# Side-chain swaps in a minibinder against a putative restriction endonuclease domain

The target was the putative restriction endonuclease domain-containing protein from Spirochaetes bacterium GWB1_36_13.

Target sequence: MNAIKQEYLPHYTYDDYLLWEGKWELVFGVPYAMSPSPSRKHQVVSGKIYQLFSQKLILCPKCQTLFAFDWKIDEDTIVCPDNLIVCGKEIGEKFLIKTPALIFEILSPSTAFKDRNLKFELYQAAGVKYYCIVDPEKEKIEVYEWINQKYEKKLETRNGSFDFTIESCLVSFQFQAIWES

Starting binder sequence: NRAAMLEKLKRIAENLKEYIEEYIEEYEERGGHDEEEEEEFEEVLEELEQFKEFLERLIERLEQELAQQ

Backbone model:
């Protein structure tokens, strides 16, 4: 910012966001237009995560899995995770009003920097217990667990497994199952 | 605390912006190949430029937030 700047940066909120068309995210009042359609491979991985987690959660009736559902972190910060797990009652109808227990973000070339840096910090600050970064091109997953208010990388694998503890439910998830091969 | 978080996020955004600028230059040097690859190339490039612009606005917003601390 310098002496010749004439414009003020708009600070958008969720009330503004509701009026927009298309897919958007909002970070501290700064909008970001999301790609209208993810790649086929991205969609397949997301769909398999949803399907497999839905099956695992049959024995965890307090929890549900959603995909591409808005989460209002704050009045000026709205994200749309690729996949999430949320537990308890009254989670919201138009947007998630409580912190999910688990988020998956599936990388694309243009979003990888945001997912690895900005969203990592946002989710850590919000206390999301598990954050998984999924690279569909390398068929690789990184699992971060929130411990003492910080993410610790617990796993980096192609075909390994991980035991998620979500609201006293133990969910053993095998990552080999989310790939096409 | 909030001020420490905002400073960390601003530093991350600044580093990402610098990195994205270099990435865009390298990506432009590769260029497209055939017609289908050229269309995909242009789409990715446009998304990277949009992300750079987003980071510029985010840095400015975070500077404003920090000035109010």
């Amino acid at each position: 910012m310098n002496a010749i700047k004439q414009e003020y940066l708009p600070h958008y909120t969720y009330d503004d966001y509701l009026l927009w068309e298309g897919k958007w995210e909002l970070v501290f009042g700064v909008p970001y237009a999301m790609s209208p359609s993810p790649s086929r491979k991205h969609q397949v991985v997301s769909g398999k995560i949803y399907q497999l987690f839905s099956q695992k959660l049959i024995l965890c009736p307090k929890c549900q899995t959603l995909f591409a559902f808005d989460w209002k972190i704050d009045e000026d910060t709205i994200v749309c995770p690729d996949n999430l797990i949320v537990c308890g009652k009254e989670i919201g109808e138009k947007f998630l009003i409580k912190t999910p227990a688990l988020i998956f973000e599936i990388l694309s070339p243009s979003t990888a920097f945001k997912d690895r840096n900005l969203k990592f910090e946002l989710y850590q600050a919000a206390g999301v217990k598990y954050y998984c970064i999924v690279d569909p091109e390398k068929e690789k997953i990184e699992v971060y667990e929130w411990i003492n208010q910080k993410y610790e990388k617990k796993l980096e694998t192609r075909n390994g497994s991980f035991d998620f503890t979500i609201e006293s439910c133990l969910v053993s998830f095998q990552f080999q199952a989310i790939w096409e091969s | 605390n909030r001020a420490a978080m905002l400073e960390k996020l601003k530093r991350i955004a600044e580093n990402l912006k610098e990195y994205i600028e270099e990435y865009i230059e390298e990506y432009e040097e590769r260029g497209g190949h055939d017609e289908e690859e050229e269309e995909e190339f242009e789409e990715v490039l446009e998304e990277l430029e949009q992300f750079k612009e987003f980071l510029e606005r985010l840095i400015e917003r975070l500077e404003q937030e920090l000035a109010q601390q």

All structures and binding effects described here were inferred by computation, and none was observed experimentally.

## The binder helices along target Phe28, Phe113 and Glu121

The first design changed methionine 5 to glycine and isoleucine 12 to tryptophan, both in binder helix 1. Met5 had grazed target Phe28 and Ala125, and Ile12 had packed against target Asn117 and Glu121. Of the two sequences, the starting one was the better predicted binder, and it remained the incumbent. The variant could not be placed on the target with confidence. Glycine may have destabilized the helix or tryptophan crowded the interface, but their effects could not be separated.

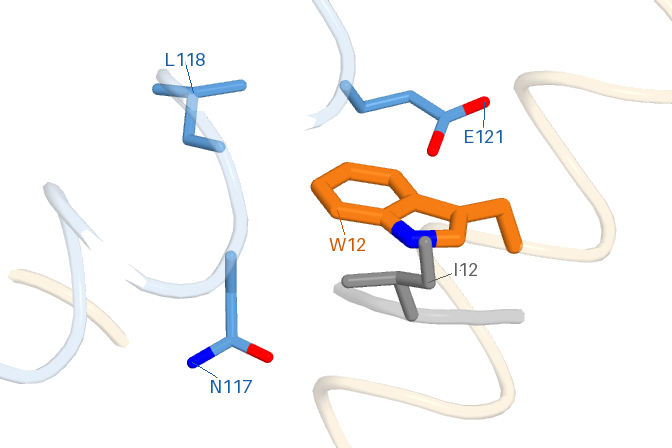
Isoleucine 12 to tryptophan beside target Asn117, Leu118 and Glu121, with the old side chain in gray, the new one in orange and target residues in blue. In every panel, a dashed line is a polar contact in that particular model; only those that persist from model to model count as bonds in the text.

The next swap was arginine 61 to glutamine, in helix 2. Arg61 had hydrogen-bonded to target His11 and to the backbone of target Leu9, Pro10 and Phe28, while packing against target Leu9, His11, Phe28 and Val30. Under this swap, the interface was predicted to become weaker. Again no reliable bound arrangement emerged. Glutamine, shorter and uncharged, probably could not replace arginine's reach and its array of hydrogen-bond donors.

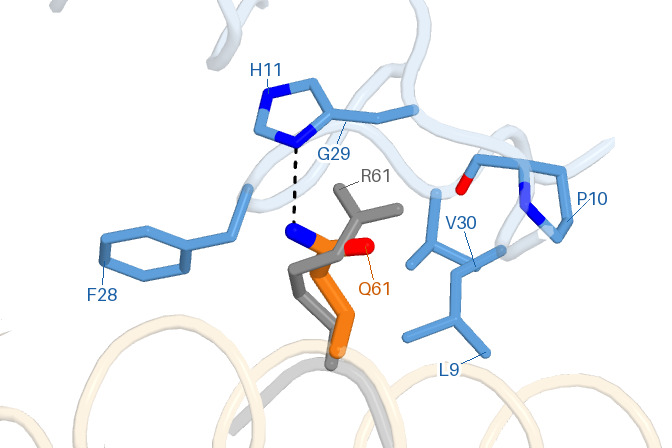
Arginine 61 to glutamine near target Leu9, Pro10, His11, Phe28 and Val30.

Another design changed tyrosine 19 to lysine, at a helix 1 position that had rested against target Phe113. The swap was predicted to disfavor complex formation and was dropped. Lys19 made no lasting contact with the target. Elsewhere, binder Leu58 gained packing on target Val27, and binder Arg61 lost its packing on target Phe28. A positive charge may have been unwelcome in this region, where target Lys114 follows Phe113.

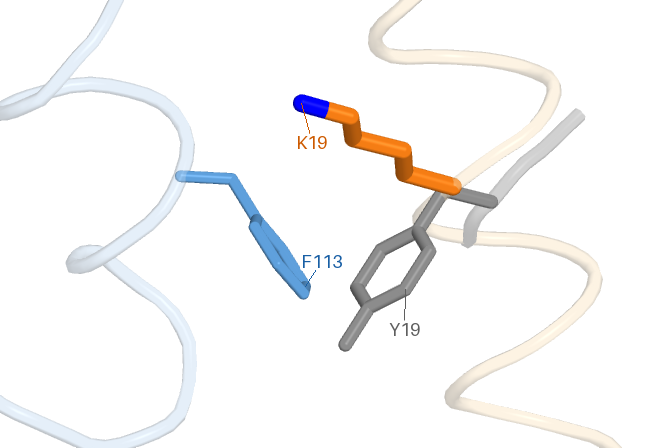
Tyrosine 19 to lysine beside target Phe113.

The swap of leucine 6 to alanine shortened a helix 1 side chain that had packed on target Phe28. Between the incumbent and this variant, the better predicted binder was the variant, which became the new incumbent. Ala6 still touched Phe28, and binder Arg2 now packed on the same ring and formed salt bridges with target Asp74 and Asp76. The small, helix-favoring alanine plausibly made room for the arginine one turn away.

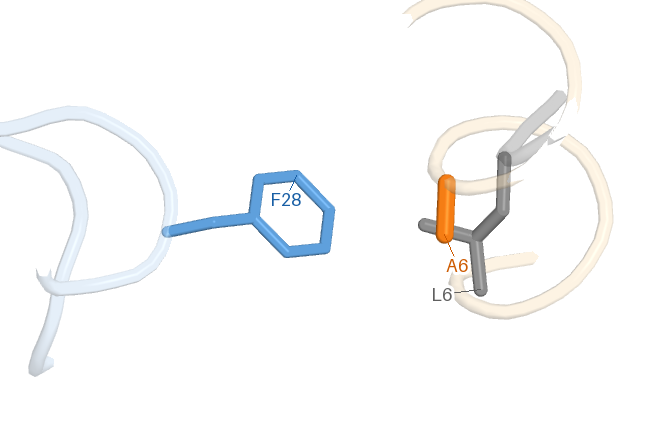
Leucine 6 to alanine beside target Phe28.

## The surface around target Val27, Phe28, Asn117 and Leu118

The following design changed leucine 58 to alanine in helix 2, where the leucine had packed against target Val27 and Leu118. With this swap, the modelled interface became much weaker. Ala58 only brushed target Val30, although binder Glu60 picked up a contact with target Gln6. A methyl group was probably too short to reach the nonpolar surface that leucine had covered.

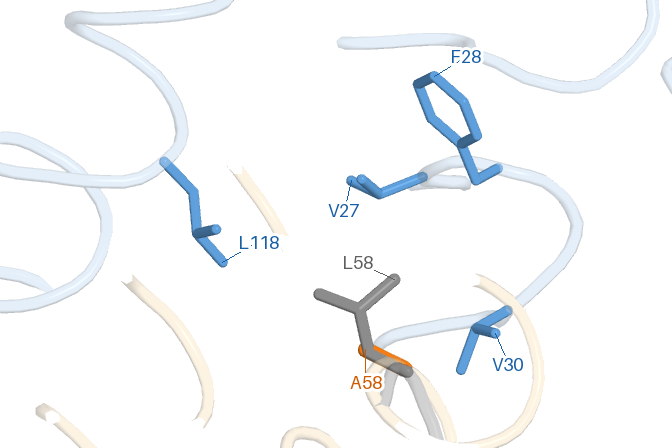
Leucine 58 to alanine among target Val27, Phe28, Val30 and Leu118.

Leucine 16 to methionine was then paired with leucine 58 to phenylalanine. Leu16, in helix 1, had contacted target Phe113 and Asn117, and Leu58 had contacted target Val27 and Leu118. The pair was computed to disfavor complex formation. Met16 kept the same partners, while Phe58 kept its own and added target Phe28 and Val30. Binder Tyr23 reached target Phe113 and binder Glu47 hydrogen-bonded to target Ser35 and Ser110, but binder Ala6 lost Phe28. The broader contacts did not explain the outcome, and neither swap could be singled out.

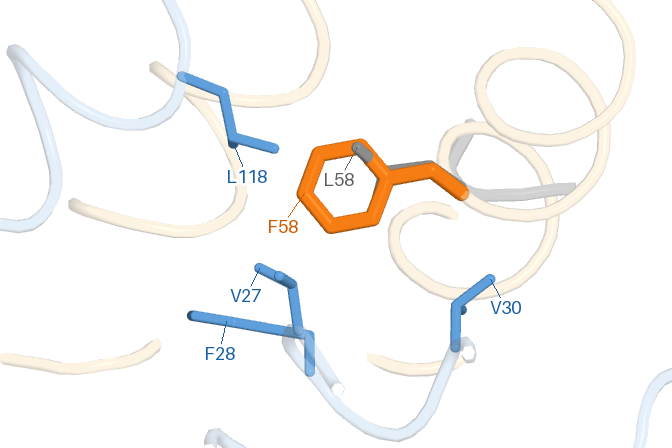
Leucine 58 to phenylalanine among target Val27, Phe28, Val30 and Leu118.

Near the end of helix 2, the swap of glutamate 65 to phenylalanine replaced a residue that had lain against target Phe28. Neither the incumbent nor the variant was clearly the better predicted binder, so the incumbent stayed. Phe65 also packed on Phe28. Binder Ile12 and Phe51 gained contact with target Leu118 as binder Leu9 lost it. An aromatic ring at this peripheral site apparently offered little beyond what glutamate had supplied.

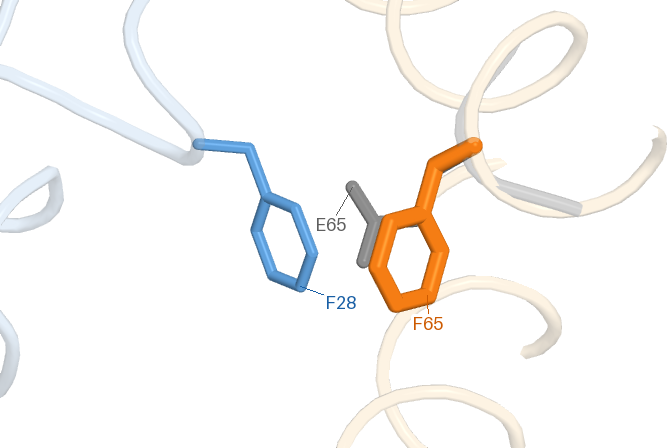
Glutamate 65 to phenylalanine beside target Phe28.

The next design changed only leucine 16 to tryptophan, at the position that had packed on target Phe113 and Asn117. The interface was predicted to become far weaker. Trp16 retained both partners and even added a hydrogen bond to Asn117, so the contacts gave no reason for the decline. The bulky indole may have strained the fit against the target or between the binder's helices.

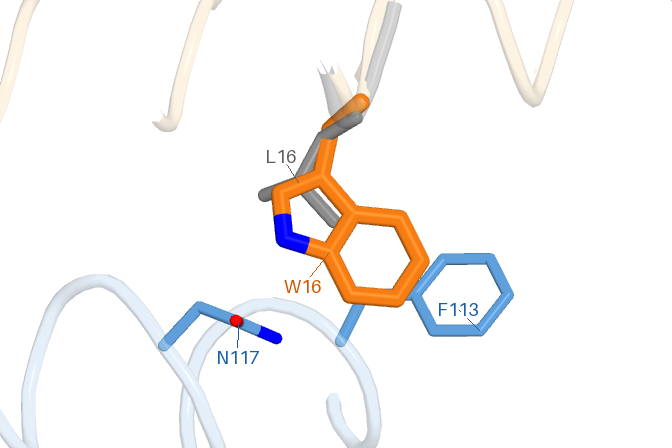
Leucine 16 to tryptophan beside target Phe113 and Asn117.

Alanine 6 to leucine, a reversion, was combined with leucine 58 to isoleucine. Ala6 had touched target Phe28, and Leu58 had packed on target Val27 and Leu118. Together the swaps were predicted to disfavor complex formation strongly. Leu6 still touched Phe28, but binder Arg2 lost that ring and its salt bridges to target Asp74 and Asp76, consistent with crowding by leucine. Ile58 contacted target Val27 and Val30 but not Leu118, perhaps because it branches closer to the backbone. Binder Arg57 also met Val30, and binder Glu65 came near the like charge of Asp76. Both swaps may have contributed.

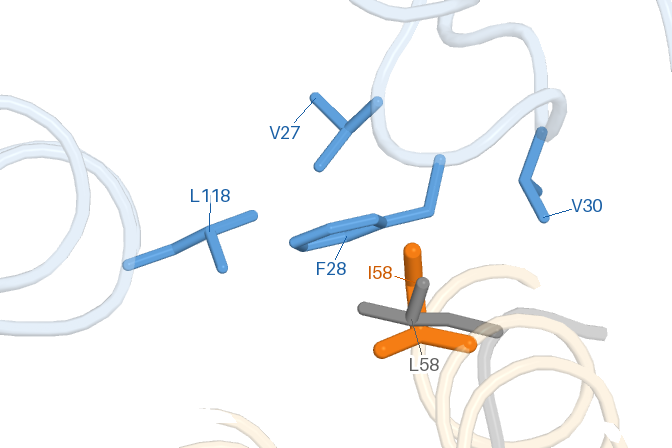
Leucine 58 to isoleucine among target Val27, Phe28, Val30 and Leu118.

The swap of phenylalanine 54 to leucine altered a helix 2 residue that had spanned target Val27, Val30, Pro31, Tyr32 and Leu118. Of the two designs, the incumbent was by far the better predicted binder. Leu54 retained only Tyr32, and binder Arg61 lost its packing on Val30. The broad, flat ring seemed necessary to cover this patch, which a smaller nonpolar side chain could not do.

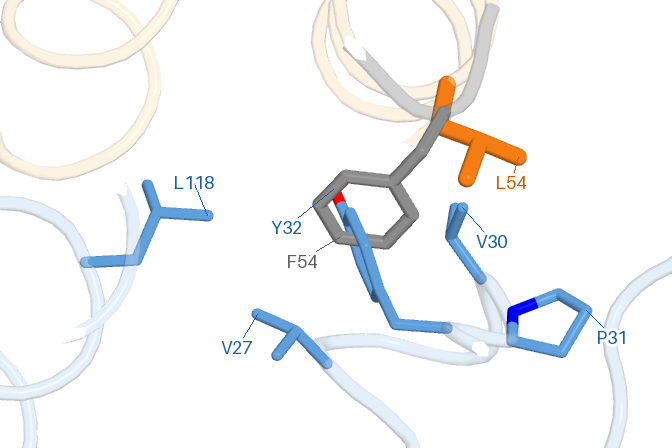
Phenylalanine 54 to leucine among target Val27, Val30, Pro31, Tyr32 and Leu118.

## Target Phe113 and the adjoining nonpolar surface

Another design changed tyrosine 19 to glutamate, removing the binder ring that had rested on target Phe113. Under this swap, the computed interface became stronger, and the variant took over as incumbent. Glu19 made only glancing contact with Phe113. Since lysine and glutamate both gave up the tyrosine's packing yet fared oppositely, charge was the likelier explanation. A negative side chain may have suited the vicinity of target Lys114, although no salt bridge appeared.

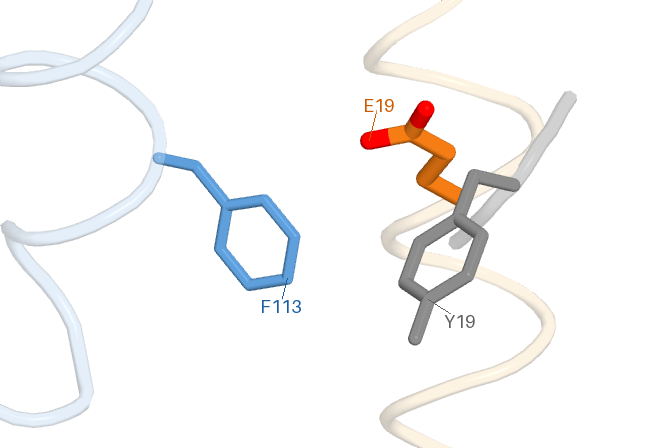
Tyrosine 19 to glutamate beside target Phe113.

The swap of leucine 58 to asparagine put a polar amide where the binder had packed on target Val27 and Leu118. It was predicted to disfavor complex formation heavily. Asn58 touched only target Val30, while binder Glu19 settled against target Phe113. Like alanine and isoleucine, asparagine failed to reach Leu118, and its amide was probably ill suited to the nonpolar surroundings.

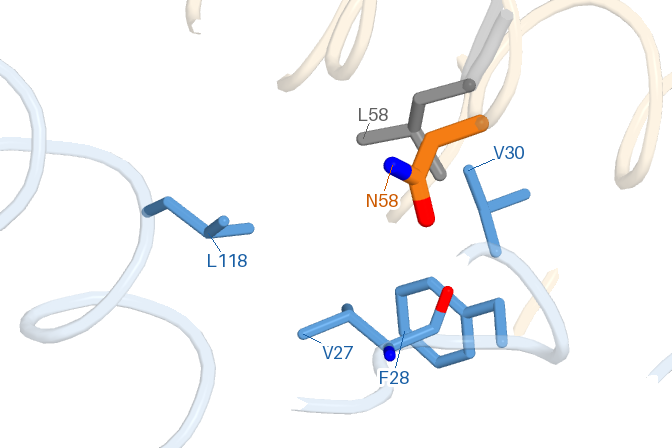
Leucine 58 to asparagine among target Val27, Phe28, Val30 and Leu118.

## Binder helix 1 along the target's helical face

The next design combined methionine 5 to leucine with isoleucine 20 to valine. In the incumbent, Met5 had packed on target Phe28 and Glu121, and Ile20 on target Phe113. Of the pair of designs, the variant was expected to bind better, and both swaps were carried forward. Leu5 packed on target Phe28 and Ala125, Val20 kept Phe113, and binder Glu47 gained a hydrogen bond to target Ser35. The less flexible leucine may have fitted more snugly, but neither swap was tested alone.

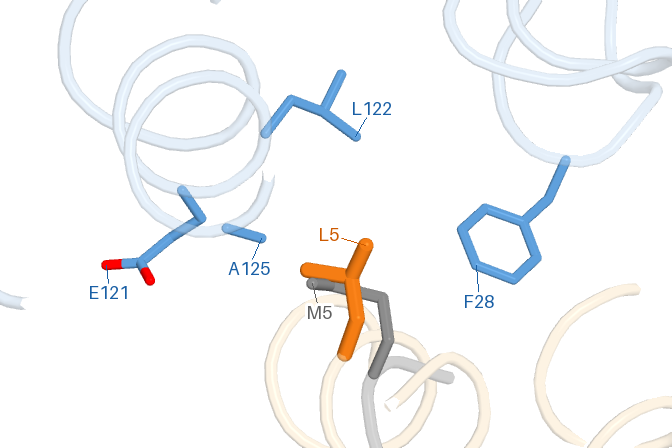
Methionine 5 to leucine among target Phe28, Glu121, Leu122 and Ala125.

The swap of lysine 8 to threonine removed a side chain that had packed on and formed a salt bridge with target Glu121, while lying close to target Lys150. The predicted interface became neither clearly stronger nor weaker, and Lys8 was retained. Thr8 still packed on Glu121, and binder Arg61 gained a hydrogen bond to the backbone of target Phe28. Losing the salt bridge may have been offset by relieving repulsion from Lys150.

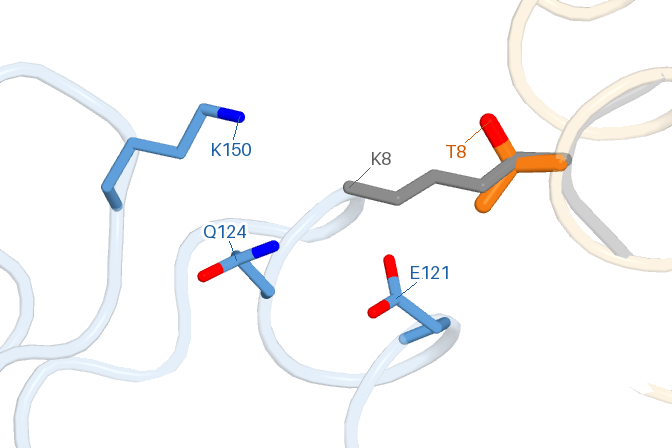
Lysine 8 to threonine near target Glu121, Gln124 and Lys150.

A further design changed isoleucine 12 to valine, trimming the residue that had packed on target Asn117 and Glu121. In the prediction, this left complex formation essentially unaffected, and the incumbent stood. Val12 kept Asn117 but no longer reached Glu121, suggesting that this contact contributed little.

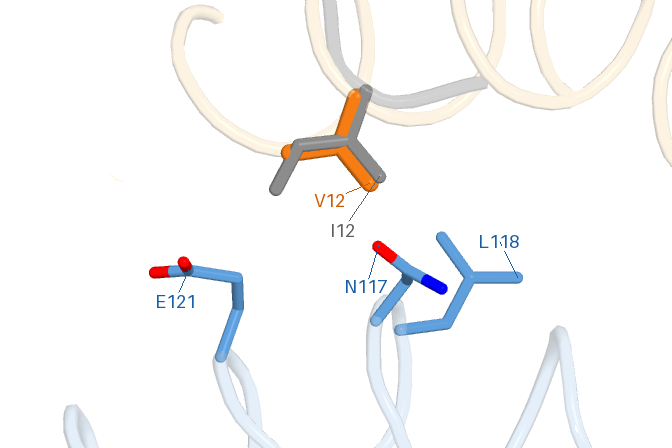
Isoleucine 12 to valine near target Asn117, Leu118 and Glu121.

## The complete interface

The best design carried methionine 5 to leucine, leucine 6 to alanine, tyrosine 19 to glutamate and isoleucine 20 to valine. It was predicted to bind far better than the starting design, and its interface was modelled with confidence.

Best binder sequence: NRAALAEKLKRIAENLKEEVEEYIEEYEERGGHDEEEEEEFEEVLEELEQFKEFLERLIERLEQELAQQ

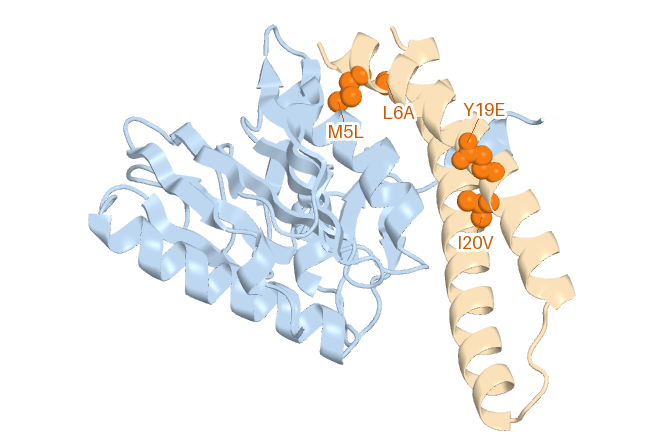
The whole final complex, with the target in pale blue, the binder in pale orange and side chains that differ from the start as orange spheres.

The predictions favored a nonpolar center on binder helix 2, with an aromatic ring at position 54 spanning target Val27, Val30, Pro31, Tyr32 and Leu118, and leucine at 58 bridging Val27 and Leu118. Arginine was preferred to glutamine at 61, beside target His11, Phe28 and Val30. Binder Phe51, packed on target Tyr32, Phe113, Lys114 and Leu118, and binder Glu47, bonded to target Ser35 and Ser110, extended this face but were never varied.

On helix 1, the predictions favored leucine at 16 against target Phe113 and Asn117, a small residue at 6 that let binder Arg2 reach target Asp74 and Asp76, and an acidic residue at 19. Leu5 and Val20 were favored as a pair. Positions 8, 12 and 65 tolerated threonine, valine and phenylalanine, respectively, without predicted gain. The changes to avoid, by the same predictions, were a smaller side chain at 54, a short or polar one at 58, tryptophan at 16 and lysine at 19.